# Tuning a nanobody against a putative zinc ribbon protein

The target, a putative zinc ribbon domain-containing protein or one domain of it: MEICSACSMPLDNEGFVSLRKDGYVFCIYCVNENKEIKSCEDIFEGGIQYFINEEHFTRDYAEKVVRKNMYILPYWQNNPAACLEGDMLTDEEFQNLFKTS

The starting nanobody, which is the binder: QVQLQESGGGLVQAGGSLRLSCAASGRTDGIVGMGWFRQAPGKEREFVATIRLISGVTYYTDSVKGRFTISRDNAKNTVYLQMNSLKPDDTAVYYCAAMVGFFLKSTTPENYNYWGQGTQVTVSS

A model of the two together, with the target as the first chain:
């Protein structure tokens, strides 16, 4: 399953894809009206609000989850950003969020 | 690569109870949400109840609040729907569904990747 290079949103619906550039793919929530990727801060805050709203995480925990999630994605590995400097989940903690078995 | 198997449907008198089960098998890693949708004849499939598998947070459509309870057993990859105080309007095919990955809303059927075959619930007066 293809995922957004900046936020990991699933892209199994082609209508969710906004931009394919430089070997990356970006979802409609990570790209602005000018076909430019949004700032790290905007994408980070959007992810935090998702986990607060959908999983009822505290803000502190949601920050750690989203920072880890973005930090390991190819786009941010190649485009380091200050918004990802801070506390994040360990590798084990992060894997446990995405594990159902 | 995920199979969902519903069970527990049937015919019941109004005011009665049923418990639906949905067992997920296959490659279930990445499933973050499961739930129940229903479709009555001539109507669109509608959200009934969903549960987030990591947090346990639940969502219910208004017409079932206080009567239906969704729960999970993560060790068995199974979710349950306890349906109490059943009404004829609850008559429908009930579908189990599973969602992979984050950042999509749990109450929207288009966001679910895997679907069971459905189980009929019929509530007679």
């Amino acid at each position: 399953m293809e995922i957004c290079s900046a936020c990991s949103m699933p892209l199994d619906n082609e209508g969710f894809v906004s931009l394919r550039k430089d070997g990356y793919v970006f979802c409609i929530y990570c790209v602005n009206e000018n076909k430019e990727i949004k700032s790290c801060e905007d994408i980070f805050e959007g992810g935090i609000q998702y986990f607060i709203n959908e999983e009822h995480f505290t803000r502190d925990y949601a920050e750690k989850v989203v920072r880890k999630n973005m930090y390991i994605l190819p786009y941010w590995q190649n485009n380091p950003a200050a918004c990802l400097e801070g506390d994040m989940l360990t590798d084990e903690e992060f894997q446990n969020l995405f594990k159902t078995s | 690569q995920v199979q969902l198997q519903e069970s527990g449907g049937g015919l019941v008198q109004a005011g009665g109870s049923l418990r639906l089960s949905c067992a997920a098998s296959g490659r279930t890693d990445g499933i973050v949400g499961m739930g129940w949708f229903r479709q009555a004849p001539g109507k669109e499939r509608e959200f009934v109840a969903t549960i987030r598998l990591i947090s346990g947070v639940t969502y219910y459509t208004d017409s079932v609040k206080g009567r239906f309870t969704i729960s999970r057993d993560n060790a068995k990859n199974t979710v349950y729907l306890q349906m109490n105080s059943l009404k004829p309007d609850d008559t429908a095919v009930y579908y189990c569904a599973a969602m992979v990955g984050f950042f999509l809303k749990s109450t929207t059927p288009e966001n679910y990747n895997y679907w069971g075959q459905g189980t009929q619930v019929t509530v007679s007066s």

The site spans target helices carrying Phe16, Tyr50, Phe51, Glu54, Glu55 and Phe98, and loops carrying Met1, Cys7, Met9, Pro10 and Asp12. The binder meets it mainly through CDR2 and CDR3. Numbering is sequential along each chain and follows no antibody scheme.

Every structure here is a prediction, and every binding outcome is inferred from those structures without measurement. Each step makes replacements in the best design so far, called the reference, and is compared with it.

## Step 1: L104R

Binder Leu104, in CDR3, rests against target Met9 and Phe16, and its backbone hydrogen-bonds to target Tyr50. Arginine here is predicted to strengthen binding, so L104R enters the reference. It keeps those contacts, adds packing and a hydrogen bond at target Pro10, and forms a salt bridge with target Asp12. A long, nonpolar stem with a positive tip probably suits this hydrophobic patch bordered by an acid.

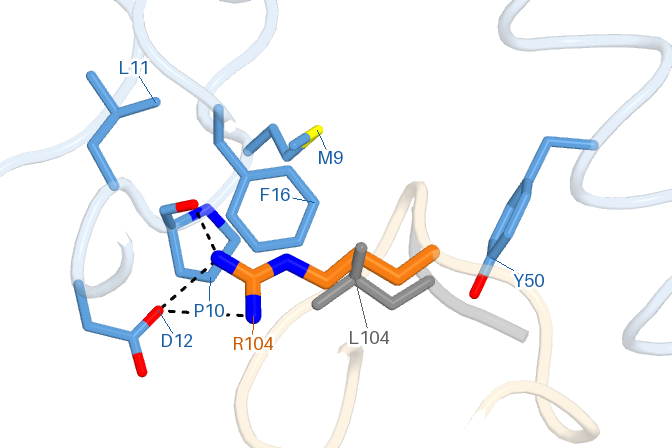
L104R beside target Met9, Pro10, Asp12, Phe16 and Tyr50, with the old side chain gray, the new one orange and target residues blue. Dashes in these pictures mark polar contacts in a single prediction; the discussion ignores those that don't recur across predictions.

## Step 2: E110G

Binder Glu110, in CDR3, only grazes target Phe16. Its replacement is predicted to leave binding about the same, and the reference stands. Glycine makes no lasting contact, suggesting that the glutamate contributes little.

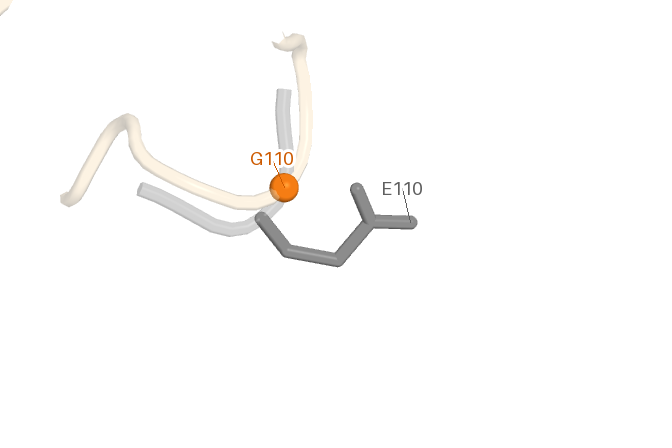
E110G, with no target residue close enough to draw.

## Step 3: F103S

Binder Phe103, in CDR3, nestles among target Cys7, Met9, Gly47, Tyr50, Phe51 and Asn69. Serine is predicted to impair binding severely and is dropped. Only the Met9 contact and a backbone hydrogen bond to Tyr50 survive, so the likely cost is a mostly hydrophobic pocket left empty.

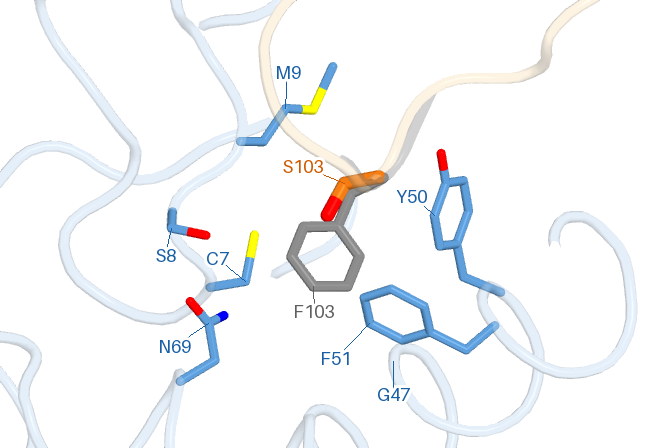
F103S among target Cys7, Met9, Gly47, Tyr50, Phe51 and Asn69.

## Step 4: G101Y and R104M

In CDR3, binder Gly101 brushes target Pro10, while Arg104 lies along target Met9, Pro10 and Phe16 and pairs with Asp12. The double replacement is predicted to weaken binding greatly and is discarded. No reliable pose emerges. Crowding by tyrosine and loss of the positive charge are both plausible causes, which this step cannot separate.

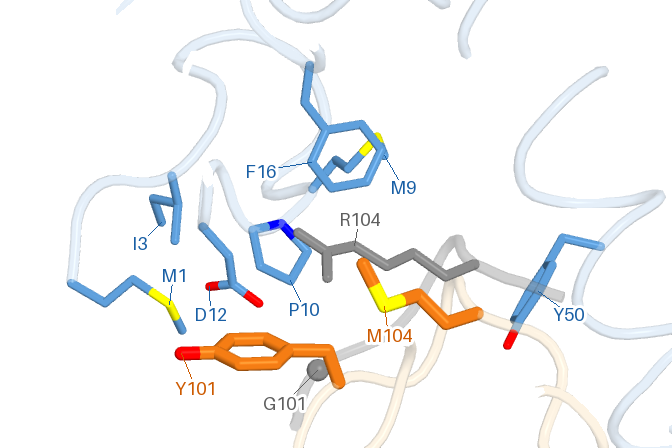
G101Y and R104M near target Met9, Pro10, Asp12, Phe16 and Tyr50.

## Step 5: R52V and K105H

Binder Arg52, in CDR2, hydrogen-bonds to target Tyr50 and forms a salt bridge with Glu55; Lys105, in CDR3, skims target Tyr50 and Glu54. This pair is predicted to impair binding sharply and goes no further. The model cannot place the variant with confidence. Removing positive charge beside the target's glutamates may be responsible, but neither replacement is isolated.

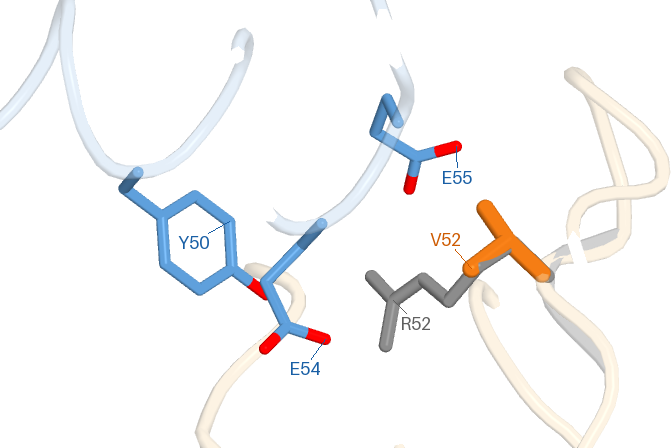
R52V overlaid on the reference pose, beside target Tyr50, Glu54 and Glu55.

## Step 6: R52Y and E110F

Binder Arg52 engages target Tyr50 and Glu55, and Glu110 lies at the fringe of target Phe16. The aromatic pair is predicted to weaken binding and is not kept. Binder Tyr52 hydrogen-bonds to target Glu54, and Phe110 meets target Asn13 and Phe16. However, the Glu55 salt bridge disappears, as do binder Ser106's hydrogen bonds to Glu54. The added packing may not repay these polar losses.

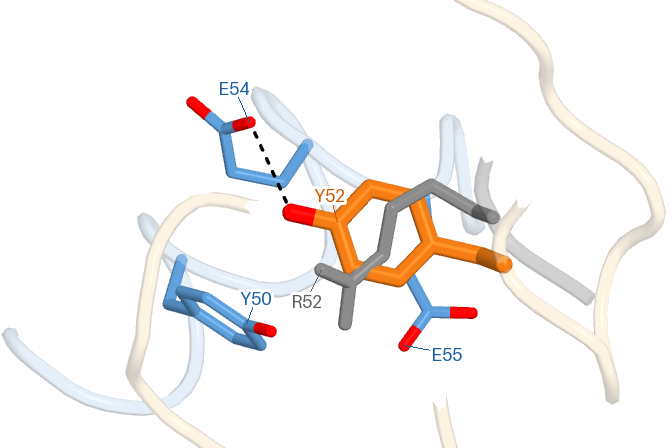
R52Y beside target Tyr50, Glu54 and Glu55.

## Step 7: V100M

Binder Val100, in CDR3, makes glancing contact with target Met1 and Pro10. Predicted binding hardly changes, and valine stays. Methionine does settle against Met1, but extra contact with a probably mobile chain end seems worth little.

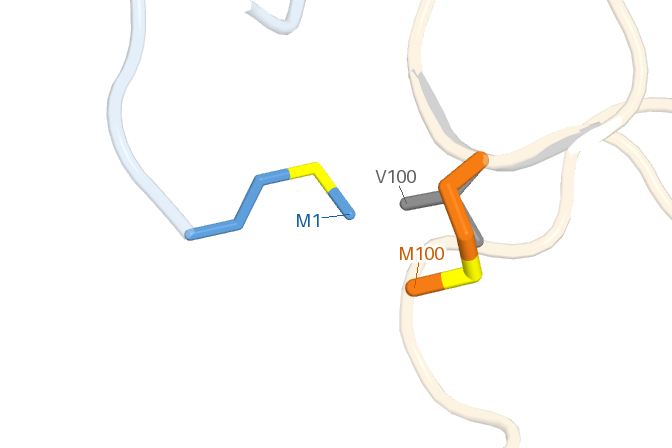
V100M beside target Met1.

## Step 8: G33A

Binder Gly33, in CDR1, has no persistent contact with the target. Alanine is predicted to improve binding and joins L104R in the reference. It makes no persistent contact either, and binder Ser106 loses its hydrogen bonds to target Glu54, so the contacts do not explain the gain. Alanine might stiffen the base of the loop.

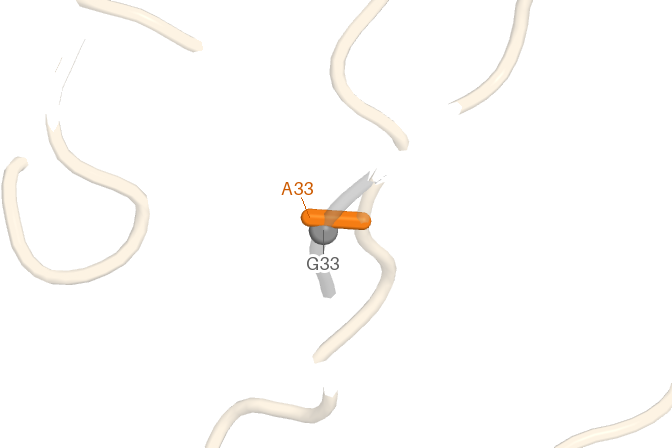
G33A, with no target residue within drawing range.

## Step 9: R52K

Binder Arg52 still holds target Tyr50 by a hydrogen bond and Glu55 by a salt bridge. Lysine is predicted to weaken binding, so the reference keeps arginine. Lysine preserves both interactions and adds a salt bridge to target Glu54. The contacts therefore give no clear reason for the decline.

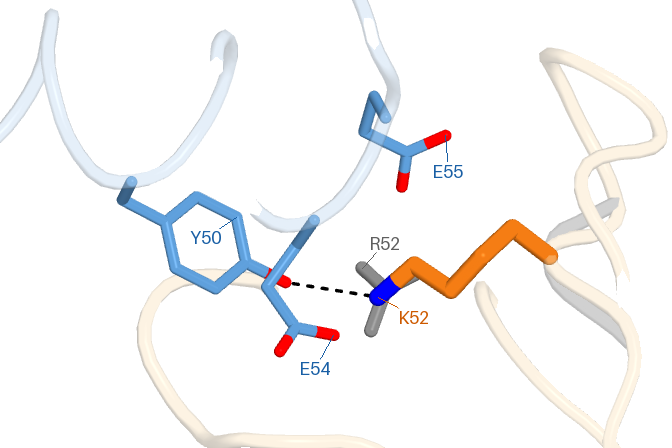
R52K beside target Tyr50, Glu54 and Glu55.

## Step 10: G101S

Binder Gly101 sits just at the edge of target Pro10. Serine is predicted to impair binding heavily and is set aside. It presses on Pro10, while binder Val32, Val100 and Phe103 lose contact with target Phe98, Met1 and Cys7, respectively. The loop may need glycine's small size or unusual backbone angles, which would also fit step 4.

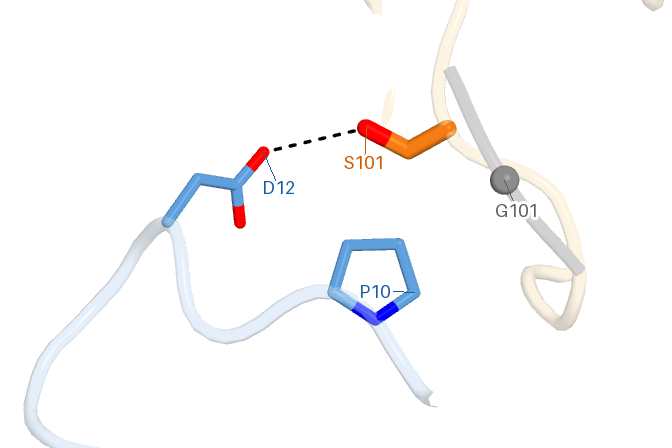
G101S near target Pro10 and Asp12.

## Step 11: R104Y

Binder Arg104 covers target Met9, Pro10 and Phe16 and pairs with Asp12. With tyrosine, binding is predicted to weaken, and arginine is retained. The ring covers the same patch and hydrogen-bonds to the Pro10 backbone, but cannot form the salt bridge. As in step 1, the positive charge appears to matter.

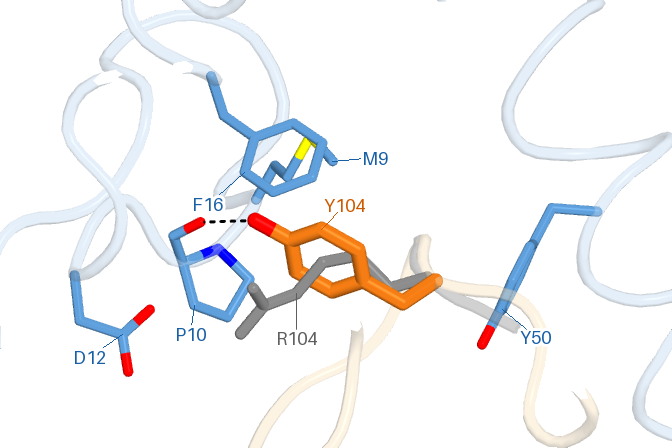
R104Y beside target Met9, Pro10, Asp12, Phe16 and Tyr50.

## Step 12: F102R and F103L

In CDR3, binder Phe102 leans on target Tyr50, Phe51 and Phe98, while Phe103 fills the neighboring pocket. Replacing both is predicted to weaken binding drastically, and the reference is unchanged. No dependable pose is found. A charge among aromatic rings, an underfilled pocket, or both could be the cause.

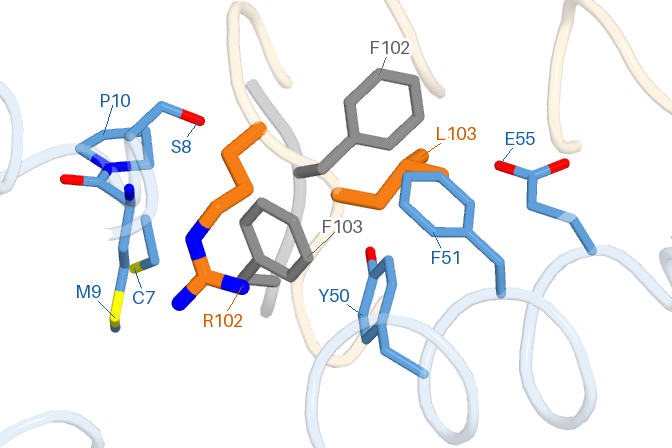
F102R and F103L overlaid on the reference pose, near target Cys7, Met9, Tyr50 and Phe51.

## Step 13: V32M and F102L

Binder Val32, in CDR1, touches target Phe98, which binder Phe102 also contacts along with Tyr50 and Phe51. The prediction is essentially unchanged binding, and neither replacement is adopted. Met32 keeps the Phe98 contact; Leu102 keeps Phe51 and Phe98 but loses Tyr50. An aliphatic residue thus seems tolerable at 102, though new contacts from binder Asp29 and Ile54 to the target's C-terminal end may compensate.

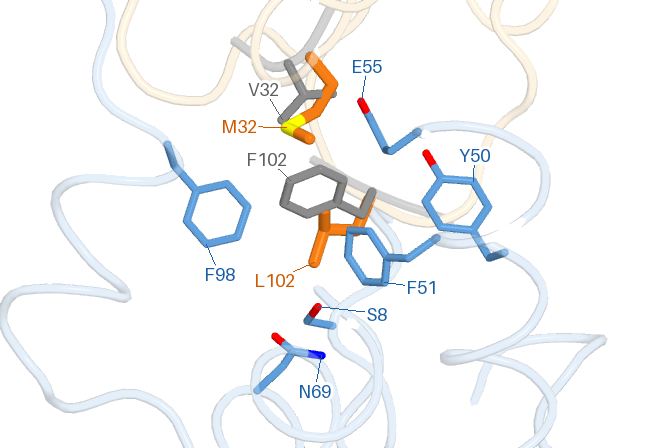
V32M and F102L near target Tyr50, Phe51 and Phe98.

## Step 14: V32T and F103Y

Binder Val32 rests on target Phe98, and Phe103 sits among target Cys7, Met9, Gly47, Tyr50 and Phe51. Binding is predicted to hold about level, so the reference stands. Tyr103 preserves the packing and hydrogen-bonds to target Asn69, while Thr32 only brushes Phe98. The pocket apparently accepts a hydroxyl, although opposing effects could be cancelling.

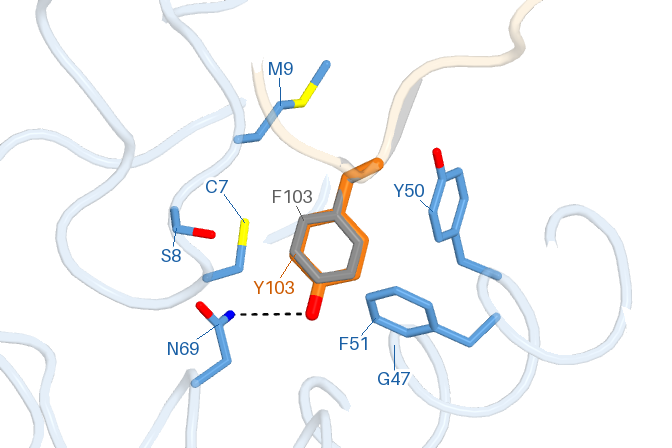
F103Y among target Cys7, Met9, Gly47, Tyr50, Phe51 and Asn69.

## Step 15: F103W and R104K

Binder Phe103 occupies its pocket, and Arg104 spans target Met9, Pro10, Phe16 and Asp12. Together these replacements are predicted to impair binding and are not carried forward. Trp103 trades packing on target Cys7 for hydrogen bonds to its backbone and to Ser8. Lys104 keeps the salt bridge but leaves Met9 and Pro10. Either an oversized ring or the lost packing could account for the result.

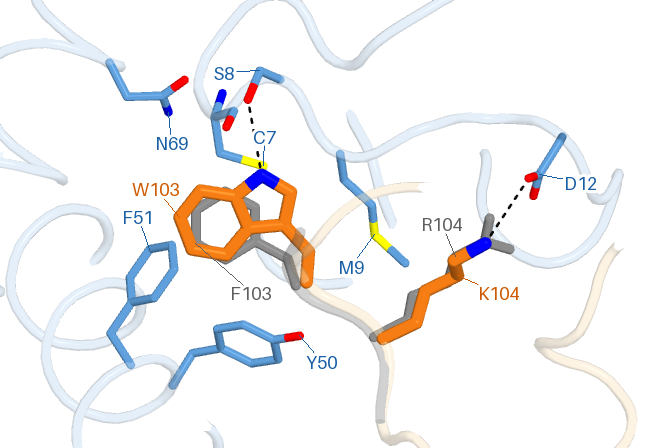
F103W and R104K near target Cys7, Ser8, Met9, Asp12, Tyr50 and Phe51.

## Step 16: R52K and M99I

Binder Arg52 contacts target Tyr50 and Glu55, and binder Met99, in CDR3, only skirts Tyr50. The combination is predicted to strengthen binding, and both enter the reference. Lys52 again bridges target Glu54 and Glu55, while Ile99 has no stable contact. Binder Tyr59 and Ser106 gain contacts with Glu54, whereas Phe103 and Arg104 lose their backbone hydrogen bonds to Tyr50.

R52K alone was unfavorable in step 9, so M99I makes the difference here, perhaps by reseating CDR3. Whether it would help without lysine is untested.

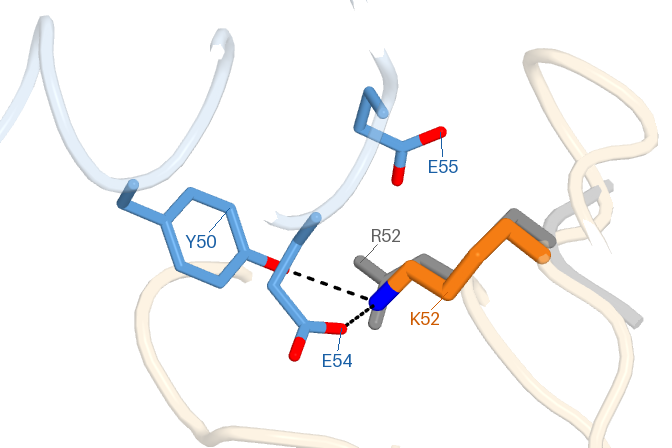
R52K beside target Tyr50, Glu54 and Glu55.

## Step 17: V32T and N111G

Binder Val32 contacts target Phe98, and Asn111, in CDR3, lightly touches target Phe16. This pair is predicted to improve binding and is kept. Thr32 stays against Phe98, Gly111 makes no lasting contact, and binder Ser106 loses a backbone hydrogen bond to target Glu54. These contacts do not explain the gain, and neither replacement can take sole credit.

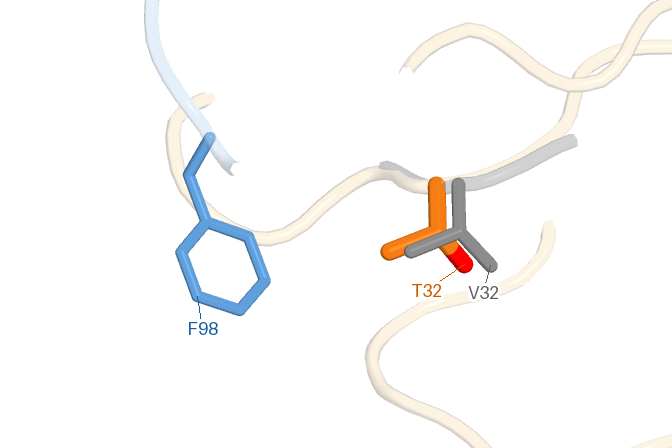
V32T beside target Phe98.

## The final design

The best design overall carries V32T, G33A, R52K, M99I, L104R and N111G. Its interface is modelled with confidence, and it is predicted to bind far more strongly than the starting nanobody.

Its sequence: QVQLQESGGGLVQAGGSLRLSCAASGRTDGITAMGWFRQAPGKEREFVATIKLISGVTYYTDSVKGRFTISRDNAKNTVYLQMNSLKPDDTAVYYCAAIVGFFRKSTTPEGYNYWGQGTQVTVSS

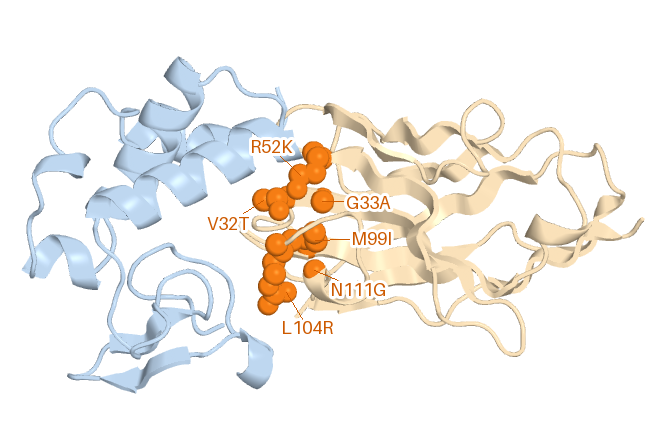
The final complex, with the target pale blue, the binder pale orange and side chains that differ from the start as orange spheres.

## What this target wants

The predictions favor a hydrophobic center in the binder's CDR3. Position 103 suits phenylalanine, or possibly tyrosine, in the pocket lined by target Cys7, Met9, Gly47, Tyr50 and Phe51. Position 102 suits phenylalanine, or possibly leucine, against target Phe51 and Phe98.

Positive charges are favored on either side. Binder Arg104 both covers target Met9, Pro10 and Phe16 and reaches Asp12. A basic residue at binder position 52 meets target Glu55, with lysine favored only alongside Ile99. Around these, binder Ser55, Tyr59 and Ser106 hydrogen-bond to the target's acidic helix, and binder Ile54 and Thr32 cover target Leu97 and Phe98. Alanine at binder position 33 is favored despite making no steady contact.

The predictions argue against adding a side chain at binder position 101, putting a small polar residue at 103, or giving up the charge at 104. Variants that lose the charge at 52 or introduce one at 102 also fare poorly, though each carries a second replacement. Extra contact at the rim, as at binder position 100, brings no evident predicted gain.